# Tuning a minibinder against a Corynebacterium DUF306 protein

The target is a DUF306 domain-containing protein from Corynebacterium, and the sequence used may cover just one domain. The site lies mainly along two stretches of β-strand and an adjoining loop.

Target sequence: MLSLLLLLPGCGIISGGRNEALDGTWRFQDFGASAGPSSGNPGLIVTMTLDAGDVSGSTGVNSYQGTYTWKANGFFKFDELAVTERGGAPAAMVFERRFLDSIEDVRSYELVDTKLRLGDGDGGELLVFAPVP

Starting minibinder, 78 residues: MTVEETAREFFERVEPFEIDGERGLLLTTAAEATPATVRAALRRAAEILAASPEYDRARLRIDGPDYSIRLFRRRPRR

Here is the predicted structure of the unmutated complex.
Amino acid sequence: MLSLLLLLPGCGIISGGRNEALDGTWRFQDFGASAGPSSGNPGLIVTMTLDAGDVSGSTGVNSYQGTYTWKANGFFKFDELAVTERGGAPAAMVFERRFLDSIEDVRSYELVDTKLRLGDGDGGELLVFAPVP
Amino acid sequence: MTVEETAREFFERVEPFEIDGERGLLLTTAAEATPATVRAALRRAAEILAASPEYDRARLRIDGPDYSIRLFRRRPRR
Repeated sequence: MLSLLLLLPGCGIISGGRNEALDGTWRFQDFGASAGPSSGNPGLIVTMTLDAGDVSGSTGVNSYQGTYTWKANGFFKFDELAVTERGGAPAAMVFERRFLDSIEDVRSYELVDTKLRLGDGDGGELLVFAPVP
Repeated sequence: MTVEETAREFFERVEPFEIDGERGLLLTTAAEATPATVRAALRRAAEILAASPEYDRARLRIDGPDYSIRLFRRRPRR
């Protein structure tokens, strides 16, 4: 057993910069428990790509781009986003509004069981994403 | 460099707008709206937002073969 001590020192300097565990494309899976169970519409692909402080993706209807800040202590916050203004079916537009409102409220992140879980910083979970291979 | 000067490095026209109590800058270009040009314009708008605290949202509208971007001036919170 063992041993997994991967302990390499220097972990206190991992604040800011690139976080390779966050980098990649994520597919929205569900809103967090505080928002109740809600999945994307059938056939609607909602994504988020993180790359060294840049974020981009799709709400299912619109594309978005922006930046984010993270810290090793679990802090995560999106900066202001640029978003396209395409229209979609009413249910898709309701989903988009909730998704983007949740994004504005994110203050924490956690990587658990390969999922990216974004929270409000006070223990409430807002968004859950699964990795895209 | 001002936000207007920065925006003109990429967009051909930068004009003020005021609609429904919202104010800001309307950015337009002759470039046709394709997935690639829209992605590039959205990225440039996001970069302007990150560097310019007086604006807090950017919205890109596609209108037929063309697109435009509205940068919204941040409203005071009270």

All structures and binding outcomes here come from computational prediction, not from measurement.

In the starting model, the binder's second helix lays L42, R43, A46 and L49 across the target strands, around Q65 and A82. The binder's third strand pairs with the backbone of target V83 and E85. Binder R61 and R70 form salt bridges with target E85, and binder R74 forms one with target E80. Each step modifies the incumbent, meaning the best design so far, and is judged against it.

## Step 1: A46G

A46G, in the second helix, is expected to hurt badly. The alanine rests against target Q65, whereas the glycine variant has no reliable bound pose. Glycine removes the contacting methyl group and makes a helix more flexible, and either effect could be responsible. A46 stays.

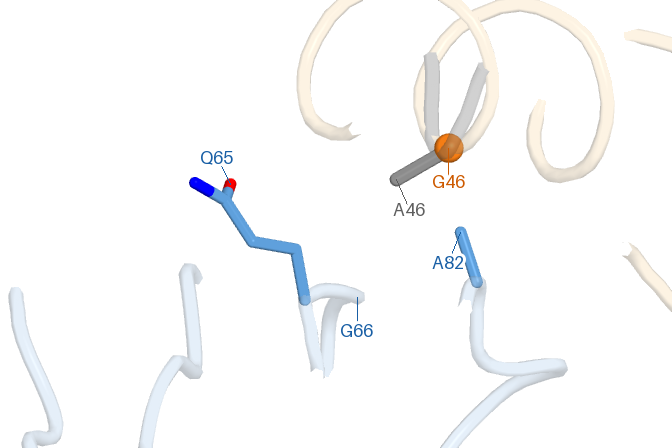
A46G overlaid on the earlier pose near target Q65, G66 and A82, with the old side chain in gray, the new residue in orange and target residues in blue. Only one of the repeated predictions is pictured each time, with dashes for its possible hydrogen bonds; the text follows the consensus of the predictions, so the two can differ.

## Step 2: L42I and A58N

Together, L42I and A58N are expected to hurt severely. Binder L42 spans target S63 to Q65 and A82 to T84. Binder A58, in the third strand, touches target A82 and shares a backbone hydrogen bond with V83. The variant cannot be placed with confidence and is dropped. Isoleucine may fit the broad patch poorly, or polar asparagine may disturb the strand pairing, but the two effects cannot be separated.

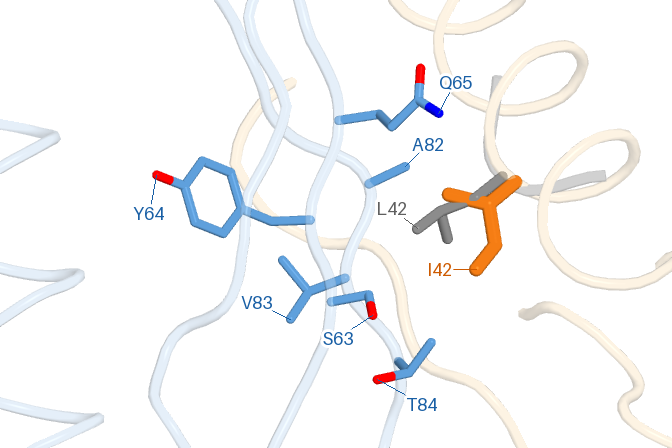
L42I overlaid on the earlier pose, with target S63 to Q65 and A82 to T84.

## Step 3: A46Q

The substitution A46Q is expected to hurt a great deal. Alanine's contact with target Q65 gives way to an uncertain binding mode, so A46 remains. Glutamine suits helices well, which suggests that the trouble is fitting a long, polar side chain against this surface.

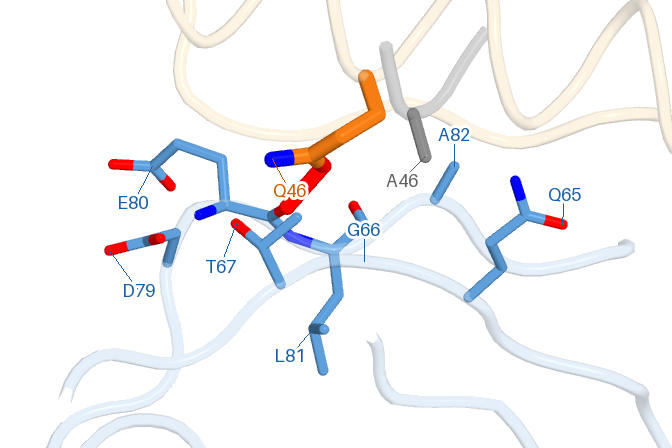
A46Q beside target Q65 to T67 and D79 to A82.

## Step 4: R59Y and L60H

Combining R59Y with L60H in the third strand is expected to hurt substantially. Binder R59 lies against target V83 and E85, while binder L60 hydrogen-bonds to their backbone and touches T84. No dependable pose emerges for the variant, and the incumbent stands. Adjacent rings might crowd the paired strands, though neither is tested alone.

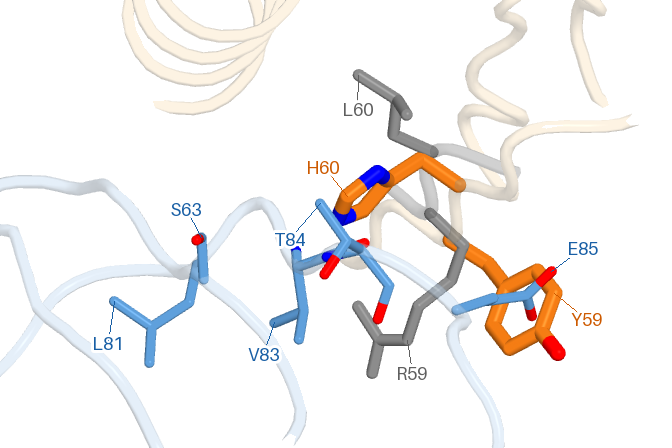
R59Y and L60H overlaid on the earlier pose near target V83, T84 and E85.

## Step 5: A46I

A46I is expected to help, and the variant becomes the incumbent. Where alanine reaches only target Q65, isoleucine also meets G66, E80, L81 and A82. Binder D56 and A58 gain backbone hydrogen bonds to target L81, extending the strand pairing.

There are costs: binder L42 loses target S63 and Y64, binder R43 loses its packing against Q65, and binder R74 now sits near the like-charged target K77. A nonpolar side chain bridging both target strands, along with the longer pairing, plausibly outweighs them.

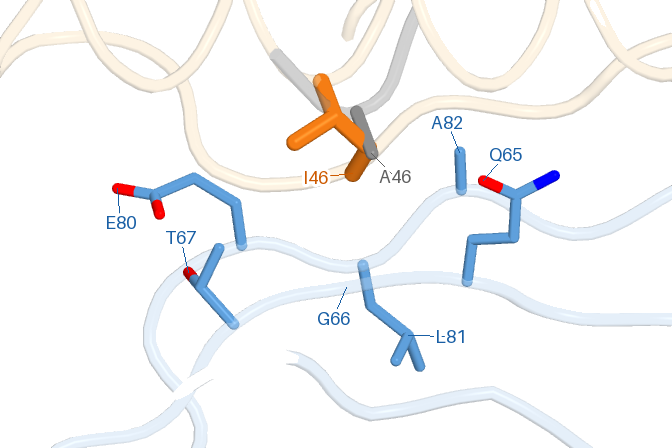
A46I among target Q65 to T67 and E80 to A82.

## Step 6: R75K

The loop substitution R75K is expected to make little difference. Both arginine and lysine form a salt bridge with target E104, so either positive group seems to serve. The incumbent keeps R75.

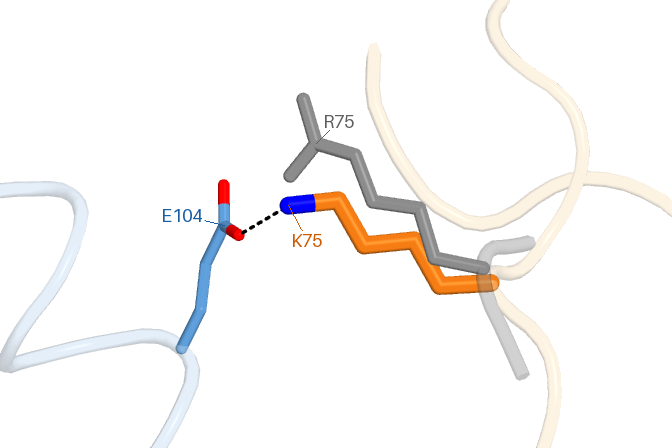
R75K next to target E104.

## Step 7: F10H and I69V

The pair F10H and I69V is expected to help, and both are carried forward. Position 10 is in the binder's first helix and position 69 in its fourth strand. Neither touches the target consistently before or after, so the contacts do not explain the gain, and neither substitution can claim it alone.

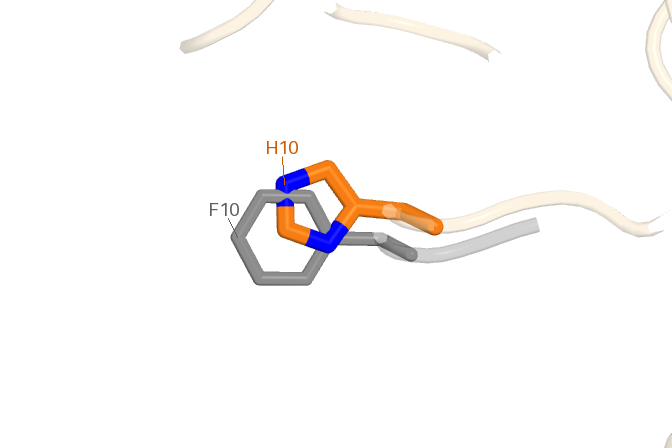
F10H, with no target residue near enough to draw.

## Step 8: A58V and I62M

Introducing A58V and I62M into the third strand is expected to hurt sharply. Binder A58 touches target A82 and hydrogen-bonds to the backbone of L81 and V83, while binder I62 has no lasting target contact. The variant lacks a credible pose and is discarded. Valine normally favors strands, so its extra bulk may be the problem, although methionine could also disturb the binder's own packing.

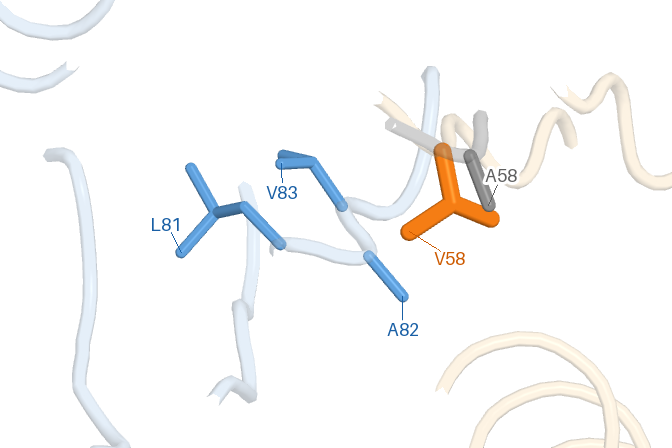
A58V overlaid on the earlier pose beside target L81, A82 and V83.

## Step 9: R61P

R61P is expected to hurt heavily and is not kept. The arginine forms a salt bridge with target E85, and with proline the docking becomes uncertain. Proline removes both the charge and a backbone NH, so it probably distorts the third strand as well as breaking the ion pair.

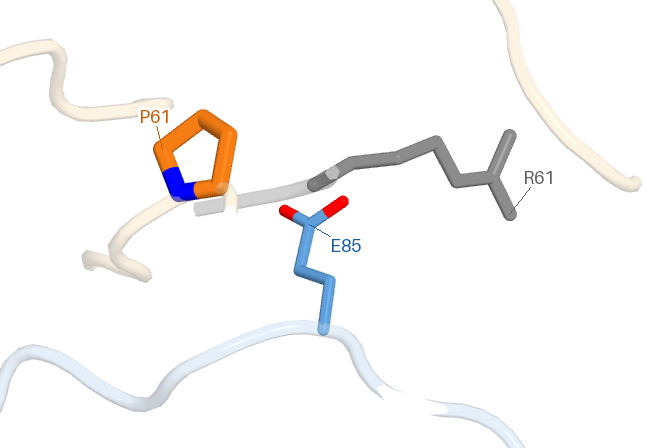
R61P next to target E85.

## Step 10: E32P

With E32P, predicted binding is essentially unchanged. Neither residue makes a persistent target contact from this binder loop, which apparently accommodates proline's restricted backbone. E32 is retained.

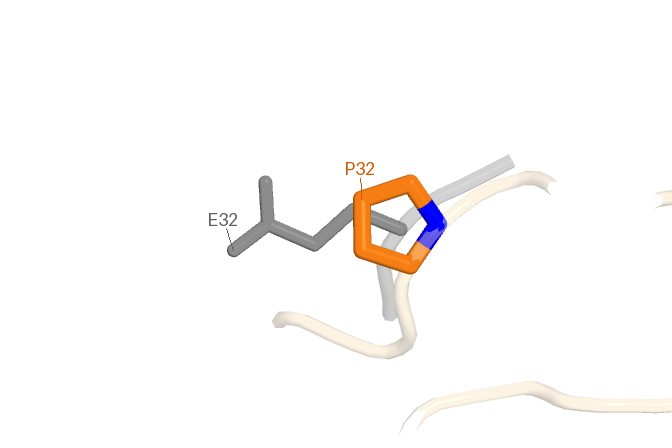
E32P, with no target residue within drawing range.

## Step 11: I46L and R59L

I46L plus R59L is expected to hurt greatly. Binder I46 links the target's Q65 and A82 regions, and binder R59 lies along target V83 and E85. The variant has no trustworthy placement, so both stay. Leucine branches farther from the backbone than isoleucine and may fit position 46 poorly, but losing a positive charge near target E85 could matter as much.

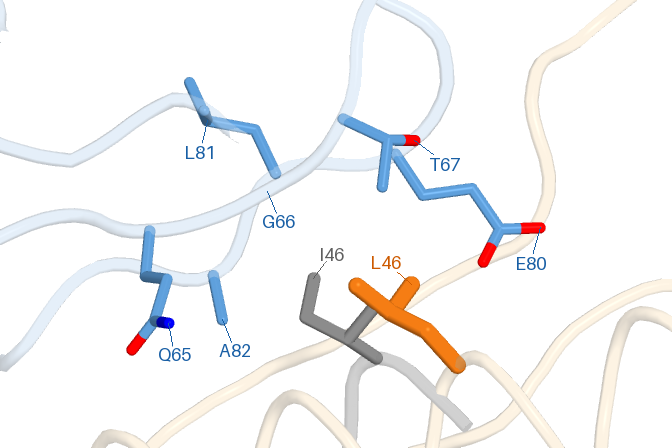
I46L among target Q65 to T67 and E80 to A82.

## Step 12: T6R and L60I

Making T6R and L60I together is expected to help, and both join the incumbent. Position 6, in the first helix, has no stable target contact with either side chain. Binder I60 keeps leucine's backbone hydrogen bonds to target V83 and E85, and binder I62 newly leans on target R86. Isoleucine's preference for strands may steady this segment, though its contribution is not isolated.

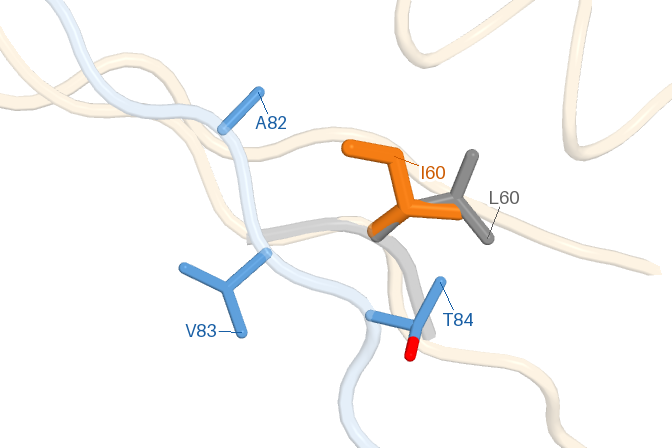
L60I beside target A82, V83 and T84.

## Step 13: A58V and R70K

A58V paired with R70K is expected to hurt markedly. In the incumbent, A58 pairs with target L81 and V83, and R70 reaches from the fourth strand to form a salt bridge with target E85. The variant yields no convincing complex and is set aside. Valine at 58 is shared with step 8, which makes it a suspect, but the shorter lysine might also reach E85 less well.

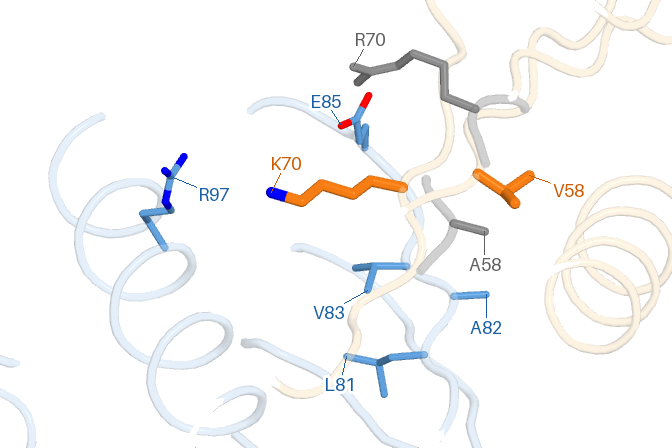
A58V and R70K overlaid on the earlier pose, with target L81 to V83, E85 and R97.

## Step 14: L49K and R61Y

The combination of L49K and R61Y is expected to hurt badly. Binder L49 rests on target E80, and binder R61 pairs with target E85. Lysine might in principle attract E80, but no reliable pose supports that. Losing leucine's packing or arginine's charge could each explain the result, and neither substitution is adopted.

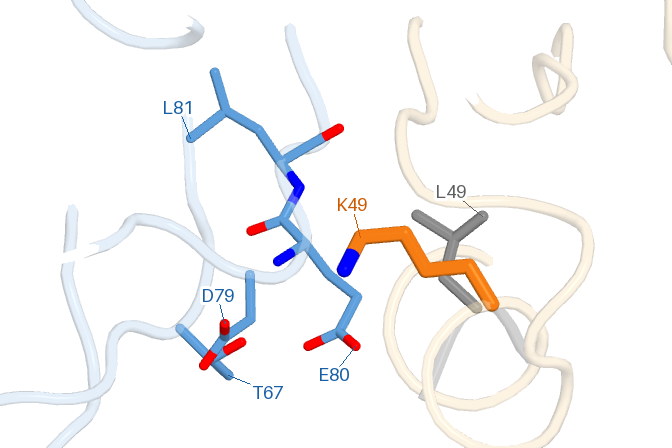
L49K overlaid on the earlier pose near target T67 and D79 to L81.

## Step 15: R39E and I46V

In the second helix, R39E and I46V are together expected to help, and both are kept. Binder R39 only grazes target Q65, whereas E39 hydrogen-bonds to it, as suits a carboxylate near an amide. Binder V46 still touches target Q65 and G66 but gives up E80, L81 and A82, while binder L42 regains target S63. The new bond may drive the gain, or the smaller valine may let the helix settle differently.

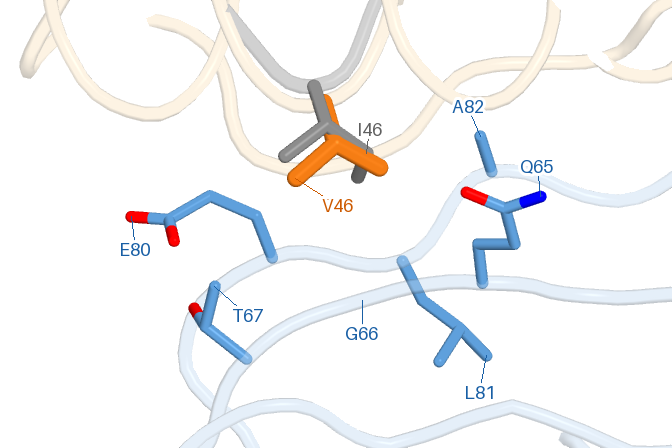
I46V among target Q65 to T67 and E80 to A82.

## Step 16: R43M and A58Q

R43M with A58Q is expected to hurt severely. Binder R43 merely brushes target Q65, while binder A58 sits against target A82 within the strand pairing. The variant's position on the target is unresolved, and the incumbent stands. Crowding by glutamine would fit the other results at 58, although R43M may contribute.

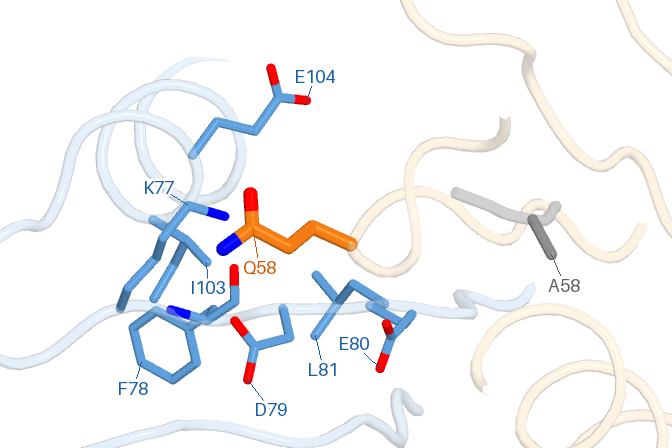
A58Q overlaid on the earlier pose, with target K77 to L81, I103 and E104.

## The resulting design

The best design overall comes from step 15 and carries T6R, F10H, R39E, A46V, L60I and I69V relative to the start. It is predicted to bind far better than the starting design, with a confidently modelled interface.

Final sequence: MTVEERAREHFERVEPFEIDGERGLLLTTAAEATPATVEAALRRAVEILAASPEYDRARIRIDGPDYSVRLFRRRPRR

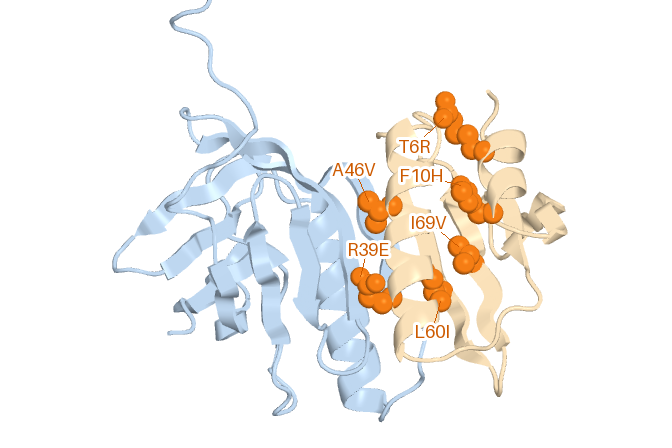
The final complex, with the target in pale blue, the binder in pale orange and side chains that differ from the start as orange spheres.

## What this target wants from a binder

The predictions favor a binder strand that pairs with the backbone of target L81, V83 and E85 through positions 56, 58 and 60. Alanine is the preferred choice at 58, since every larger residue fares much worse, though always alongside another substitution. Position 60 suits an aliphatic side chain such as isoleucine, and binder I62 extends the contact to target R86.

On the helix, the models favor nonpolar packing from L42 and L49, a β-branched isoleucine or valine at 46, and possibly a hydrogen-bond partner for target Q65 at 39. Positive side chains complement the target's acids, with binder R61 and R70 at E85 and either arginine or lysine at 75 for E104.

The clearest things to avoid, by these predictions, are glycine or glutamine at 46 and proline at 61. Aromatic residues at 59 to 61, isoleucine at 42, leucine at 46 or 59 and lysine at 49 or 70 also look risky, but that evidence comes only from paired substitutions.